# Design review: a minibinder against a DUF1579 domain-containing protein

The target is a DUF1579 domain-containing protein from Planctomycetota.

Target sequence: MRRIAIAGVTASLLTMVQLGPAAETPAAPQPTKEHQLLAQFAGQWKSRAETMPAPGQVPIVCEGTETARMLGGYWLVAEGQGDMLGQPVTSLLTIGYDPAKQKYVGTFICSVAADLWQYEGAMDPSGKKLTLHAEGPSMLDPTKPAKYREVLELKDADHKTFTSFMETDEGKWQPIVTVTYERVK

Starting binder sequence: MKLELTPEDRRALAAGLANRGLYPGTEVAASVVAEARGTTKEEVYSDPELSARKMDVLQKLYLRAKEEARR

Computed backbone of the complex, before any changes:
Amino acid sequence: MRRIAIAGVTASLLTMVQLGPAAETPAAPQPTKEHQLLAQFAGQWKSRAETMPAPGQVPIVCEGTETARMLGGYWLVAEGQGDMLGQPVTSLLTIGYDPAKQKYVGTFICSVAADLWQYEGAMDPSGKKLTLHAEGPSMLDPTKPAKYREVLELKDADHKTFTSFMETDEGKWQPIVTVTYERVK
Amino acid sequence: MKLELTPEDRRALAAGLANRGLYPGTEVAASVVAEARGTTKEEVYSDPELSARKMDVLQKLYLRAKEEARR
């Protein structure tokens, strides 16, 4: 495996826009334990997305990469790249924690859809499995809304998964896609 | 079934596999079924037999798009 660290050109990511209210710049609150737990998902990753097929069908597999970084110690920012059926796709997943609401929060956008996915959720007691809830168009009938559950789990230091579920009409949670990740060493 | 995927169809199918908005790929499949059966996408979504056919077609469209990408 050949891994070349991007040289210190991350200075462009550190060119911060000074917000107007921040002219009174109070001391930033310390990141909470919940913010700090997000760092375990950061890093460089290879990814493999698989559909969850019906019996007798084969999964559709697509591969890619992800670079995930912490922003200010509060936010996980994960930028994905992949070739989905010959279509280049880029994506941005953001996850933070709102201490006042005691909830994880986040968003997902990608280069092949105009939807903004908005998440709220919770970490399990192990601190390794984050469950996020969202609503969006149904995968079966996009004229109707559906509820989704996104589960981000660290399996070990070098493996994580991101599994999407949609709620069925019967109130069950149907897995639809699993993304497995291996850390680039 | 329609054998030629437009760039927009390919983007819709790719969006489905990015695990967000499967509806763009579902709409492509529903259009294929609706055309083949002389009906509407709305009927394809609501009729259980047509909806099952739509999901089979979606799988075939994914496989076709993946095969074409290798060429």

All structures and binding outcomes here are computed predictions, not measurements.

## Trial 1: p.Tyr23Glu and p.Gln59Asn

Against the starting design, p.Tyr23Glu with p.Gln59Asn is predicted to make a far poorer binder. Tyr23, in binder helix 2, rests against target Asp115, Pro137 and Pro142. Gln59, in helix 4, meets target Gln57 and hydrogen bonds to the backbone of target Val58. The variant cannot be placed reliably, so contacts cannot show which edit is responsible. The starting design remains the current lead.

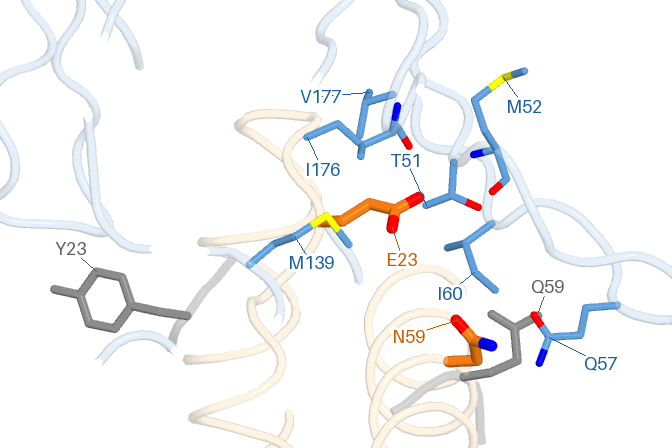
Edits p.Tyr23Glu and p.Gln59Asn, overlaid on the earlier pose near target Gln57, Ile60 and Met139, with old side chains gray, new ones orange and target residues blue. The close-ups each come from a single predicted structure, whose polar contacts are dashed; the description keeps to bonds found in a majority of the models.

## Trial 2: p.Ala69Val

With p.Ala69Val, predicted affinity stays about level with the current lead. Ala69, in binder helix 4, only grazes target Leu85 and Gly86, whereas the larger valine packs against both. Binder Arg11 loses contact with target Val112, which may offset that gain. The edit is dropped.

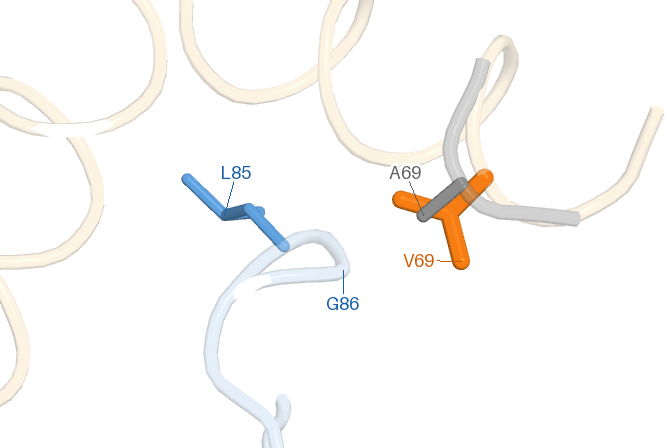
Edit p.Ala69Val beside target Leu85 and Gly86.

## Trial 3: p.Leu22Ile and p.Tyr23Phe

The variant carrying p.Leu22Ile and p.Tyr23Phe is modelled as a weaker binder than the current lead. Binder loop residue 22 moves from target Met139 to Trp117 and Tyr148, while residue 23 leaves target Asp115, Pro137 and Pro142 for Met139. Binder Arg11, Leu63 and Lys66 also lose contacts. Shifting a branch and removing a hydroxyl look conservative, yet together they appear to reseat the binder. Neither edit is kept.

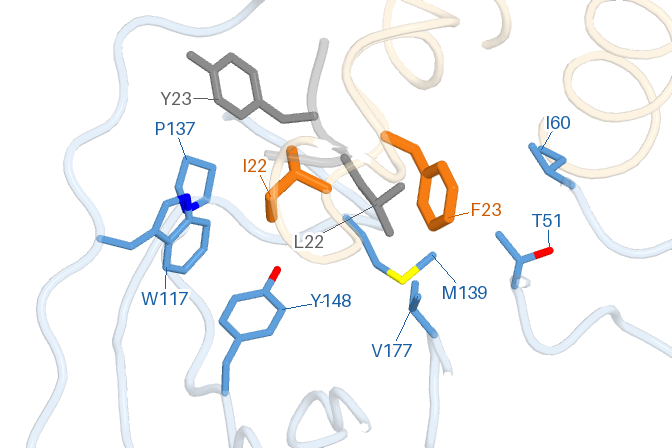
Edits p.Leu22Ile and p.Tyr23Phe near target Trp117, Pro137, Met139 and Tyr148.

## Trial 4: p.Leu63Ile

For p.Leu63Ile, computed affinity is similar to that of the current lead. Leu63, in binder helix 4, sits against target Ile60, which isoleucine scarcely reaches. That contact seems to contribute little here, and Leu63 stays.

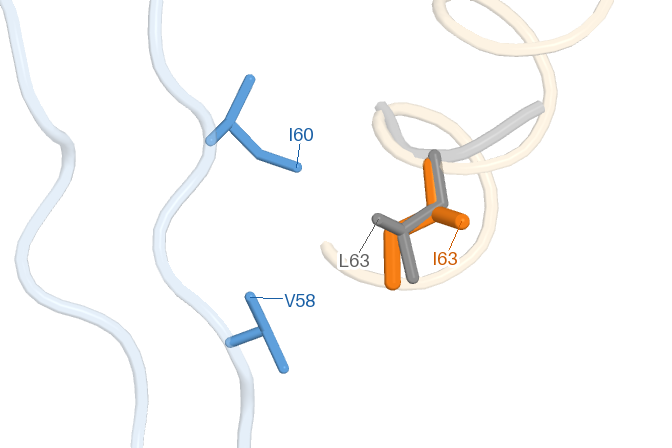
Edit p.Leu63Ile beside target Val58 and Ile60.

## Trial 5: p.Ala14Val and p.Gln59Asn

Consider p.Ala14Val with p.Gln59Asn, a pair predicted to improve binding over the current lead. In binder helix 1, Val14 keeps alanine's contacts with target Met84 and Gln87 and adds Leu85 and Val112. Binder Asn59 makes the same contacts as glutamine. Elsewhere, binder Arg10 gains a hydrogen bond to the target Leu85 backbone, and binder Ala18 and Leu63 reach target Met84 and Val58, respectively.

Fuller packing of a largely hydrophobic patch is a plausible cause, although this trial does not separate the edits. Both enter the current lead.

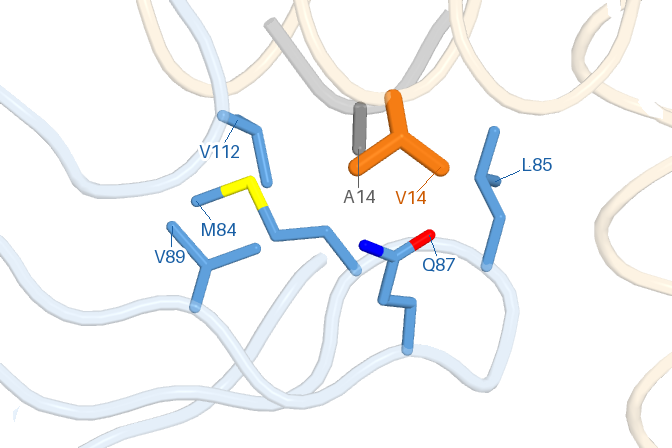
Edit p.Ala14Val among target Met84, Leu85, Gln87 and Val112.

## Trial 6: p.Arg10Glu

Against the current lead, p.Arg10Glu is predicted to leave a far poorer binder. Arg10, in binder helix 1, hydrogen bonds to the target Leu85 backbone, and the variant has no dependable pose for comparison. A negative charge may be poorly tolerated beside this target loop. Arg10 stays.

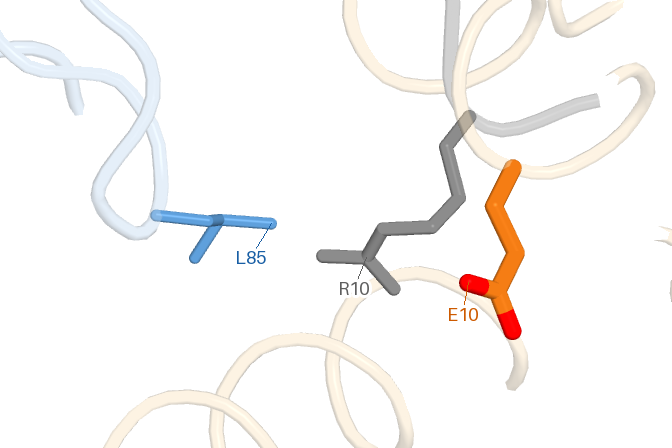
Edit p.Arg10Glu near target Leu85.

## Trial 7: p.Gly21His

With p.Gly21His, predicted affinity improves over the current lead. Gly21, in the binder loop after helix 1, only brushes target Met139, Tyr148 and Ile176. Histidine lies against target Trp117 and Tyr148 and hydrogen bonds to Glu150, so its polar ring seems well suited to an aromatic site bordered by an acid.

Binder Arg20 also gains a hydrogen bond to target Tyr119, and binder Leu22 reaches target Ile176, while binder Asn19 loses its hydrogen bond to target Trp117. The edit is carried forward.

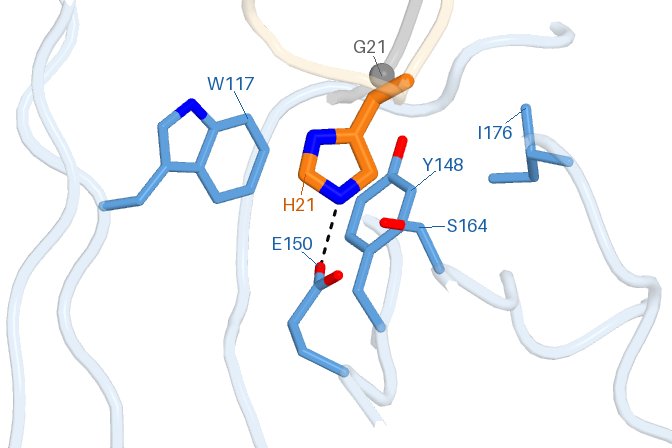
Edit p.Gly21His among target Trp117, Tyr148 and Glu150.

## Trial 8: p.Tyr23Glu

As a variant of the current lead, p.Tyr23Glu is modelled as a stronger binder. Binder Tyr23 touches target Pro137 and Pro142. Glutamate keeps only Pro137 and sits near the like charge of target Asp115, so its own contacts do not explain the gain.

Removing the ring may let neighbours settle closer: binder Thr26 now packs against target Leu140 and Pro142, and binder Met55 against target Met139. In exchange, binder Ala18 loses target Met84, and binder Asn19 its hydrogen bond to target Asp115. The edit is kept. The current lead now contains both edits from trial 1, suggesting that their effect depends on Val14, His21 or both.

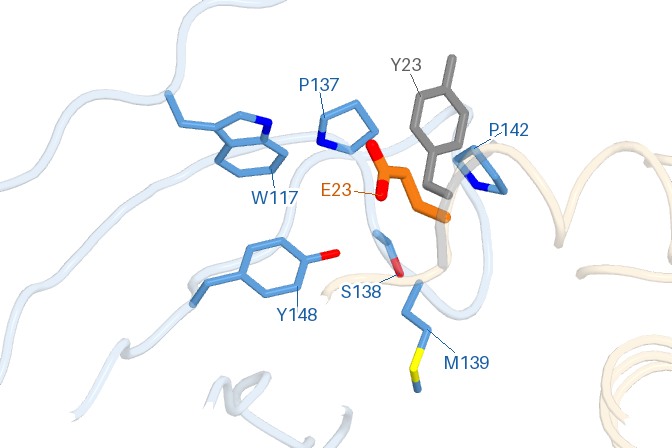
Edit p.Tyr23Glu near target Pro137, Met139 and Pro142.

## Trial 9: p.Leu13Asn

For p.Leu13Asn, computed affinity is far lower than that of the current lead. Leu13, in binder helix 1, makes only glancing contact with target Leu85, and the variant's placement is uncertain, so contacts do not account for the loss. Leucine may support the binder's own fold in a way that polar asparagine, a poor helix former, cannot. Leu13 stays.

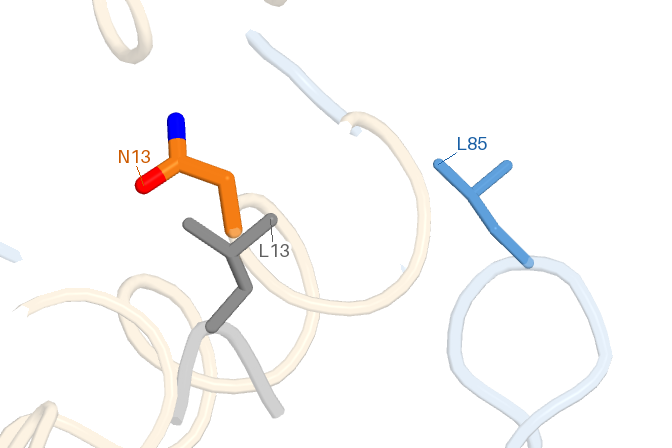
Edit p.Leu13Asn near target Leu85.

## Trial 10: p.Asn59Gln

The reversion p.Asn59Gln is expected to leave binding much as in the current lead. Either amide meets target Gln57 and hydrogen bonds to the Val58 backbone, though with glutamine binder Leu63 loses target Val58. This points to Val14 as the likelier source of the gain in trial 5, albeit in a changed background. Asn59 is retained.

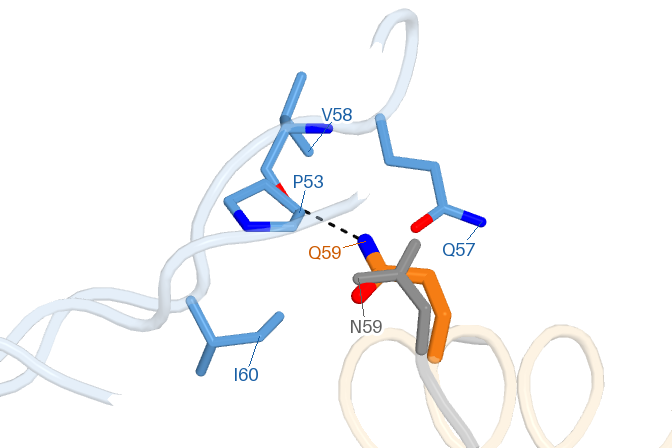
Edit p.Asn59Gln beside target Gln57 and Val58.

## Trial 11: p.Arg10Leu

Against the current lead, p.Arg10Leu is predicted to leave binding essentially unchanged. Leucine trades arginine's hydrogen bond to the target Leu85 backbone for packing against Leu85 and Gln87. The bond therefore looks replaceable, and the loss in trial 6 more likely reflects glutamate itself. Arg10 stays.

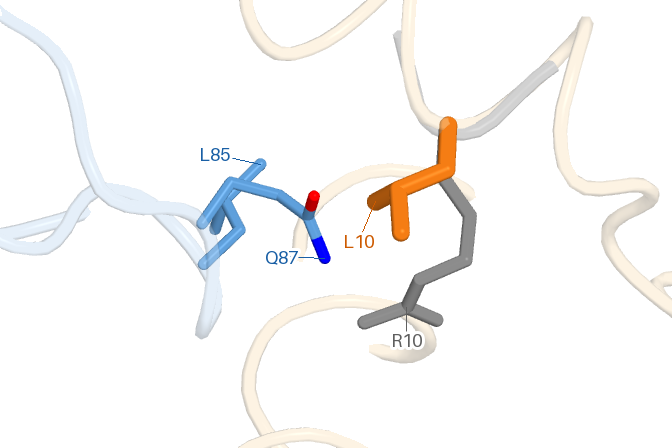
Edit p.Arg10Leu beside target Leu85 and Gln87.

## Trial 12: p.Ala18Trp and p.His21Gln

With p.Ala18Trp and p.His21Gln, predicted affinity falls far below the current lead. Ala18, in binder helix 1, touches target Cys110, and binder His21 engages target Trp117, Tyr148 and Glu150. No trustworthy pose emerges for the variant. Tryptophan may be too bulky for alanine's space, and glutamine lacks histidine's ring, but their effects cannot be separated. Both edits are dropped.

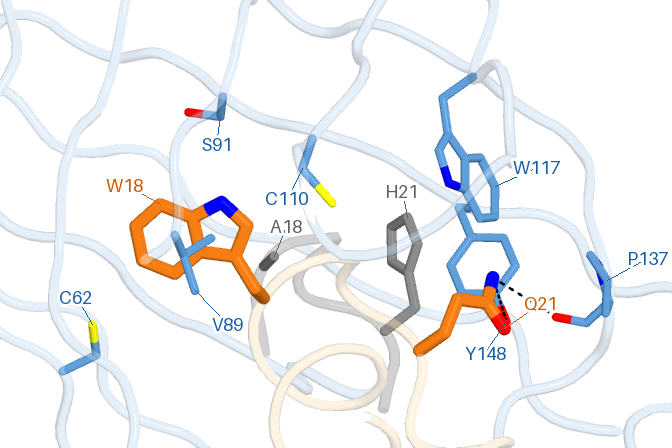
Edits p.Ala18Trp and p.His21Gln near target Cys110, Trp117 and Tyr148.

## Trial 13: p.His21Pro and p.Asn59Gln

The variant with p.His21Pro and p.Asn59Gln is modelled as a much weaker binder than the current lead. Its placement is too uncertain to assign new contacts. Since p.Asn59Gln alone is about neutral in this same background, suspicion falls on proline, which restricts the binder loop and cannot supply histidine's hydrogen bond to target Glu150. Neither edit is kept.

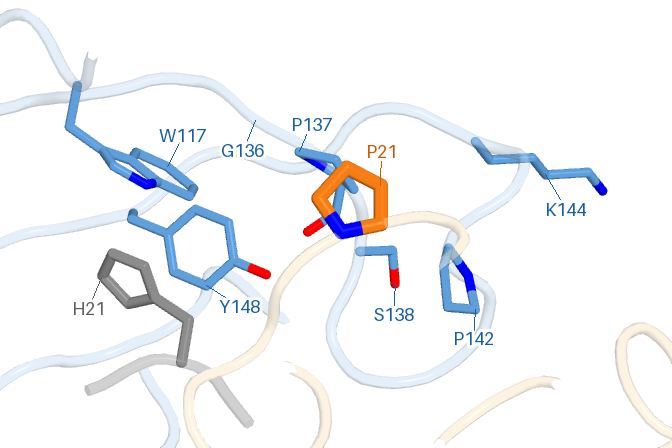
Edit p.His21Pro, overlaid on the earlier pose near target Trp117, Pro137 and Tyr148.

## Trial 14: p.Lys54Arg

For p.Lys54Arg, computed affinity is much lower than that of the current lead. Lys54, in binder helix 4, hydrogen bonds to the target Leu140 backbone. Arginine keeps that bond, adds one to the Met139 backbone and leans on Leu140, while binder Ala15 and Ala18 gain packing.

However, binder Leu22 loses target Ile176, and binder Thr26 loses target Leu140 and Pro142. The larger charged group may win its contacts at the expense of more valuable packing. Lys54 stays.

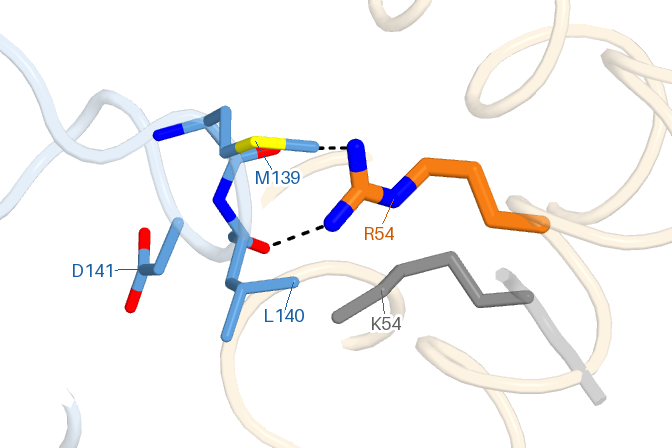
Edit p.Lys54Arg beside target Met139, Leu140 and Asp141.

## Trial 15: p.Tyr45Gln and p.Tyr62Gln

Consider p.Tyr45Gln with p.Tyr62Gln, a pair predicted to worsen binding sharply relative to the current lead. Tyr45, in binder helix 3, covers target Asp141 and Pro142, while Tyr62, in helix 4, covers target Ile60 and Leu85. The variant cannot be positioned with confidence. Losing broad aromatic surfaces is a plausible cause, though each edit's share is unknown. Both tyrosines stay.

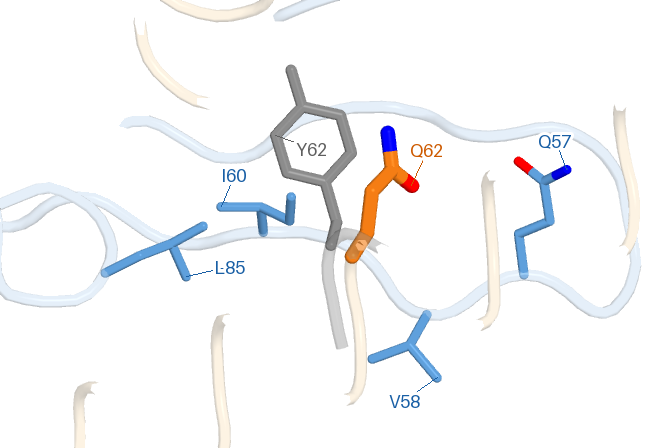
Edit p.Tyr62Gln near target Ile60 and Leu85.

## Trial 16: p.His21Pro and p.Glu23Tyr

Against the current lead, p.His21Pro with p.Glu23Tyr is predicted to give a far poorer binder. Proline still touches target Trp117 and Tyr148 but lacks the hydrogen bond to Glu150. Tyrosine regains target Pro142, and binder Ala18 and Asn19 recover contacts, yet binder Arg20, Leu22 and Thr26 lose target Val177, Ile176 and Pro142, respectively. Trials 8 and 13 suggest that both edits may contribute, and neither is kept.

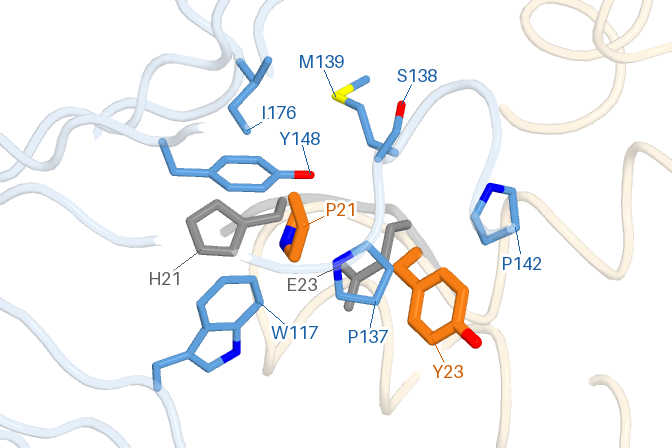
Edits p.His21Pro and p.Glu23Tyr near target Trp117, Pro137, Pro142 and Tyr148.

## Trial 17: p.Tyr62Leu

With p.Tyr62Leu, predicted affinity diminishes relative to the current lead. Leucine keeps binder Tyr62's contact with target Ile60 but no longer reaches Leu85. Hydrophobicity alone seems insufficient without the ring's span. Tyr62 stays.

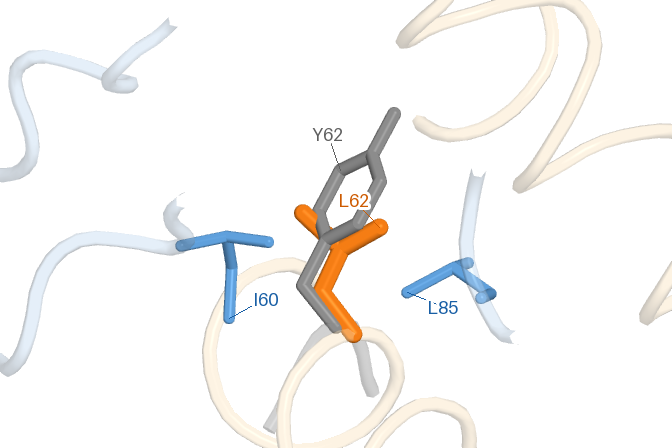
Edit p.Tyr62Leu beside target Ile60 and Leu85.

## The final design and what the target wants

The best design comes from trial 8 and carries p.Ala14Val, p.Gly21His, p.Tyr23Glu and p.Gln59Asn. It is predicted to bind far better than the starting design, with a confidently modelled interface.

Final binder sequence: MKLELTPEDRRALVAGLANRHLEPGTEVAASVVAEARGTTKEEVYSDPELSARKMDVLNKLYLRAKEEARR

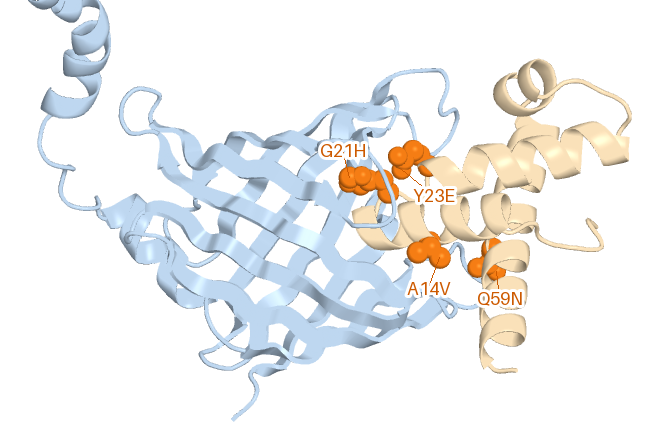
The whole final complex, with the target pale blue, the binder pale orange and side chains that differ from the start as orange spheres.

The predictions favor hydrophobic cover around target Met84, Leu85 and Ile60, supplied by binder Val14, Leu17 and a ring at position 62 broad enough to span Ile60 and Leu85. At target Trp117, Tyr148 and Glu150, they favor a side chain at binder position 21 that both packs and hydrogen bonds, as histidine does. Neighbouring binder Arg20 forms a salt bridge with target Glu150, though no trial edits it.

Along the target loop from Pro137 to Pro142, the predictions favor a close fit by binder Thr26, Tyr45, Lys54 and Met55, with glutamate preferred to tyrosine at position 23 once Val14 and His21 are present. They tolerate either amide at binder position 59, leucine at 10 and, in the starting background, isoleucine at 63 or valine at 69.

They disfavor binder Glu10, Asn13, Arg54 and Leu62, and very probably Pro21. The pairs Trp18 with Gln21, Ile22 with Phe23, and Gln45 with Gln62 are also best avoided. Overall, they favor preserving the fit of the whole interface over adding contacts at any single position.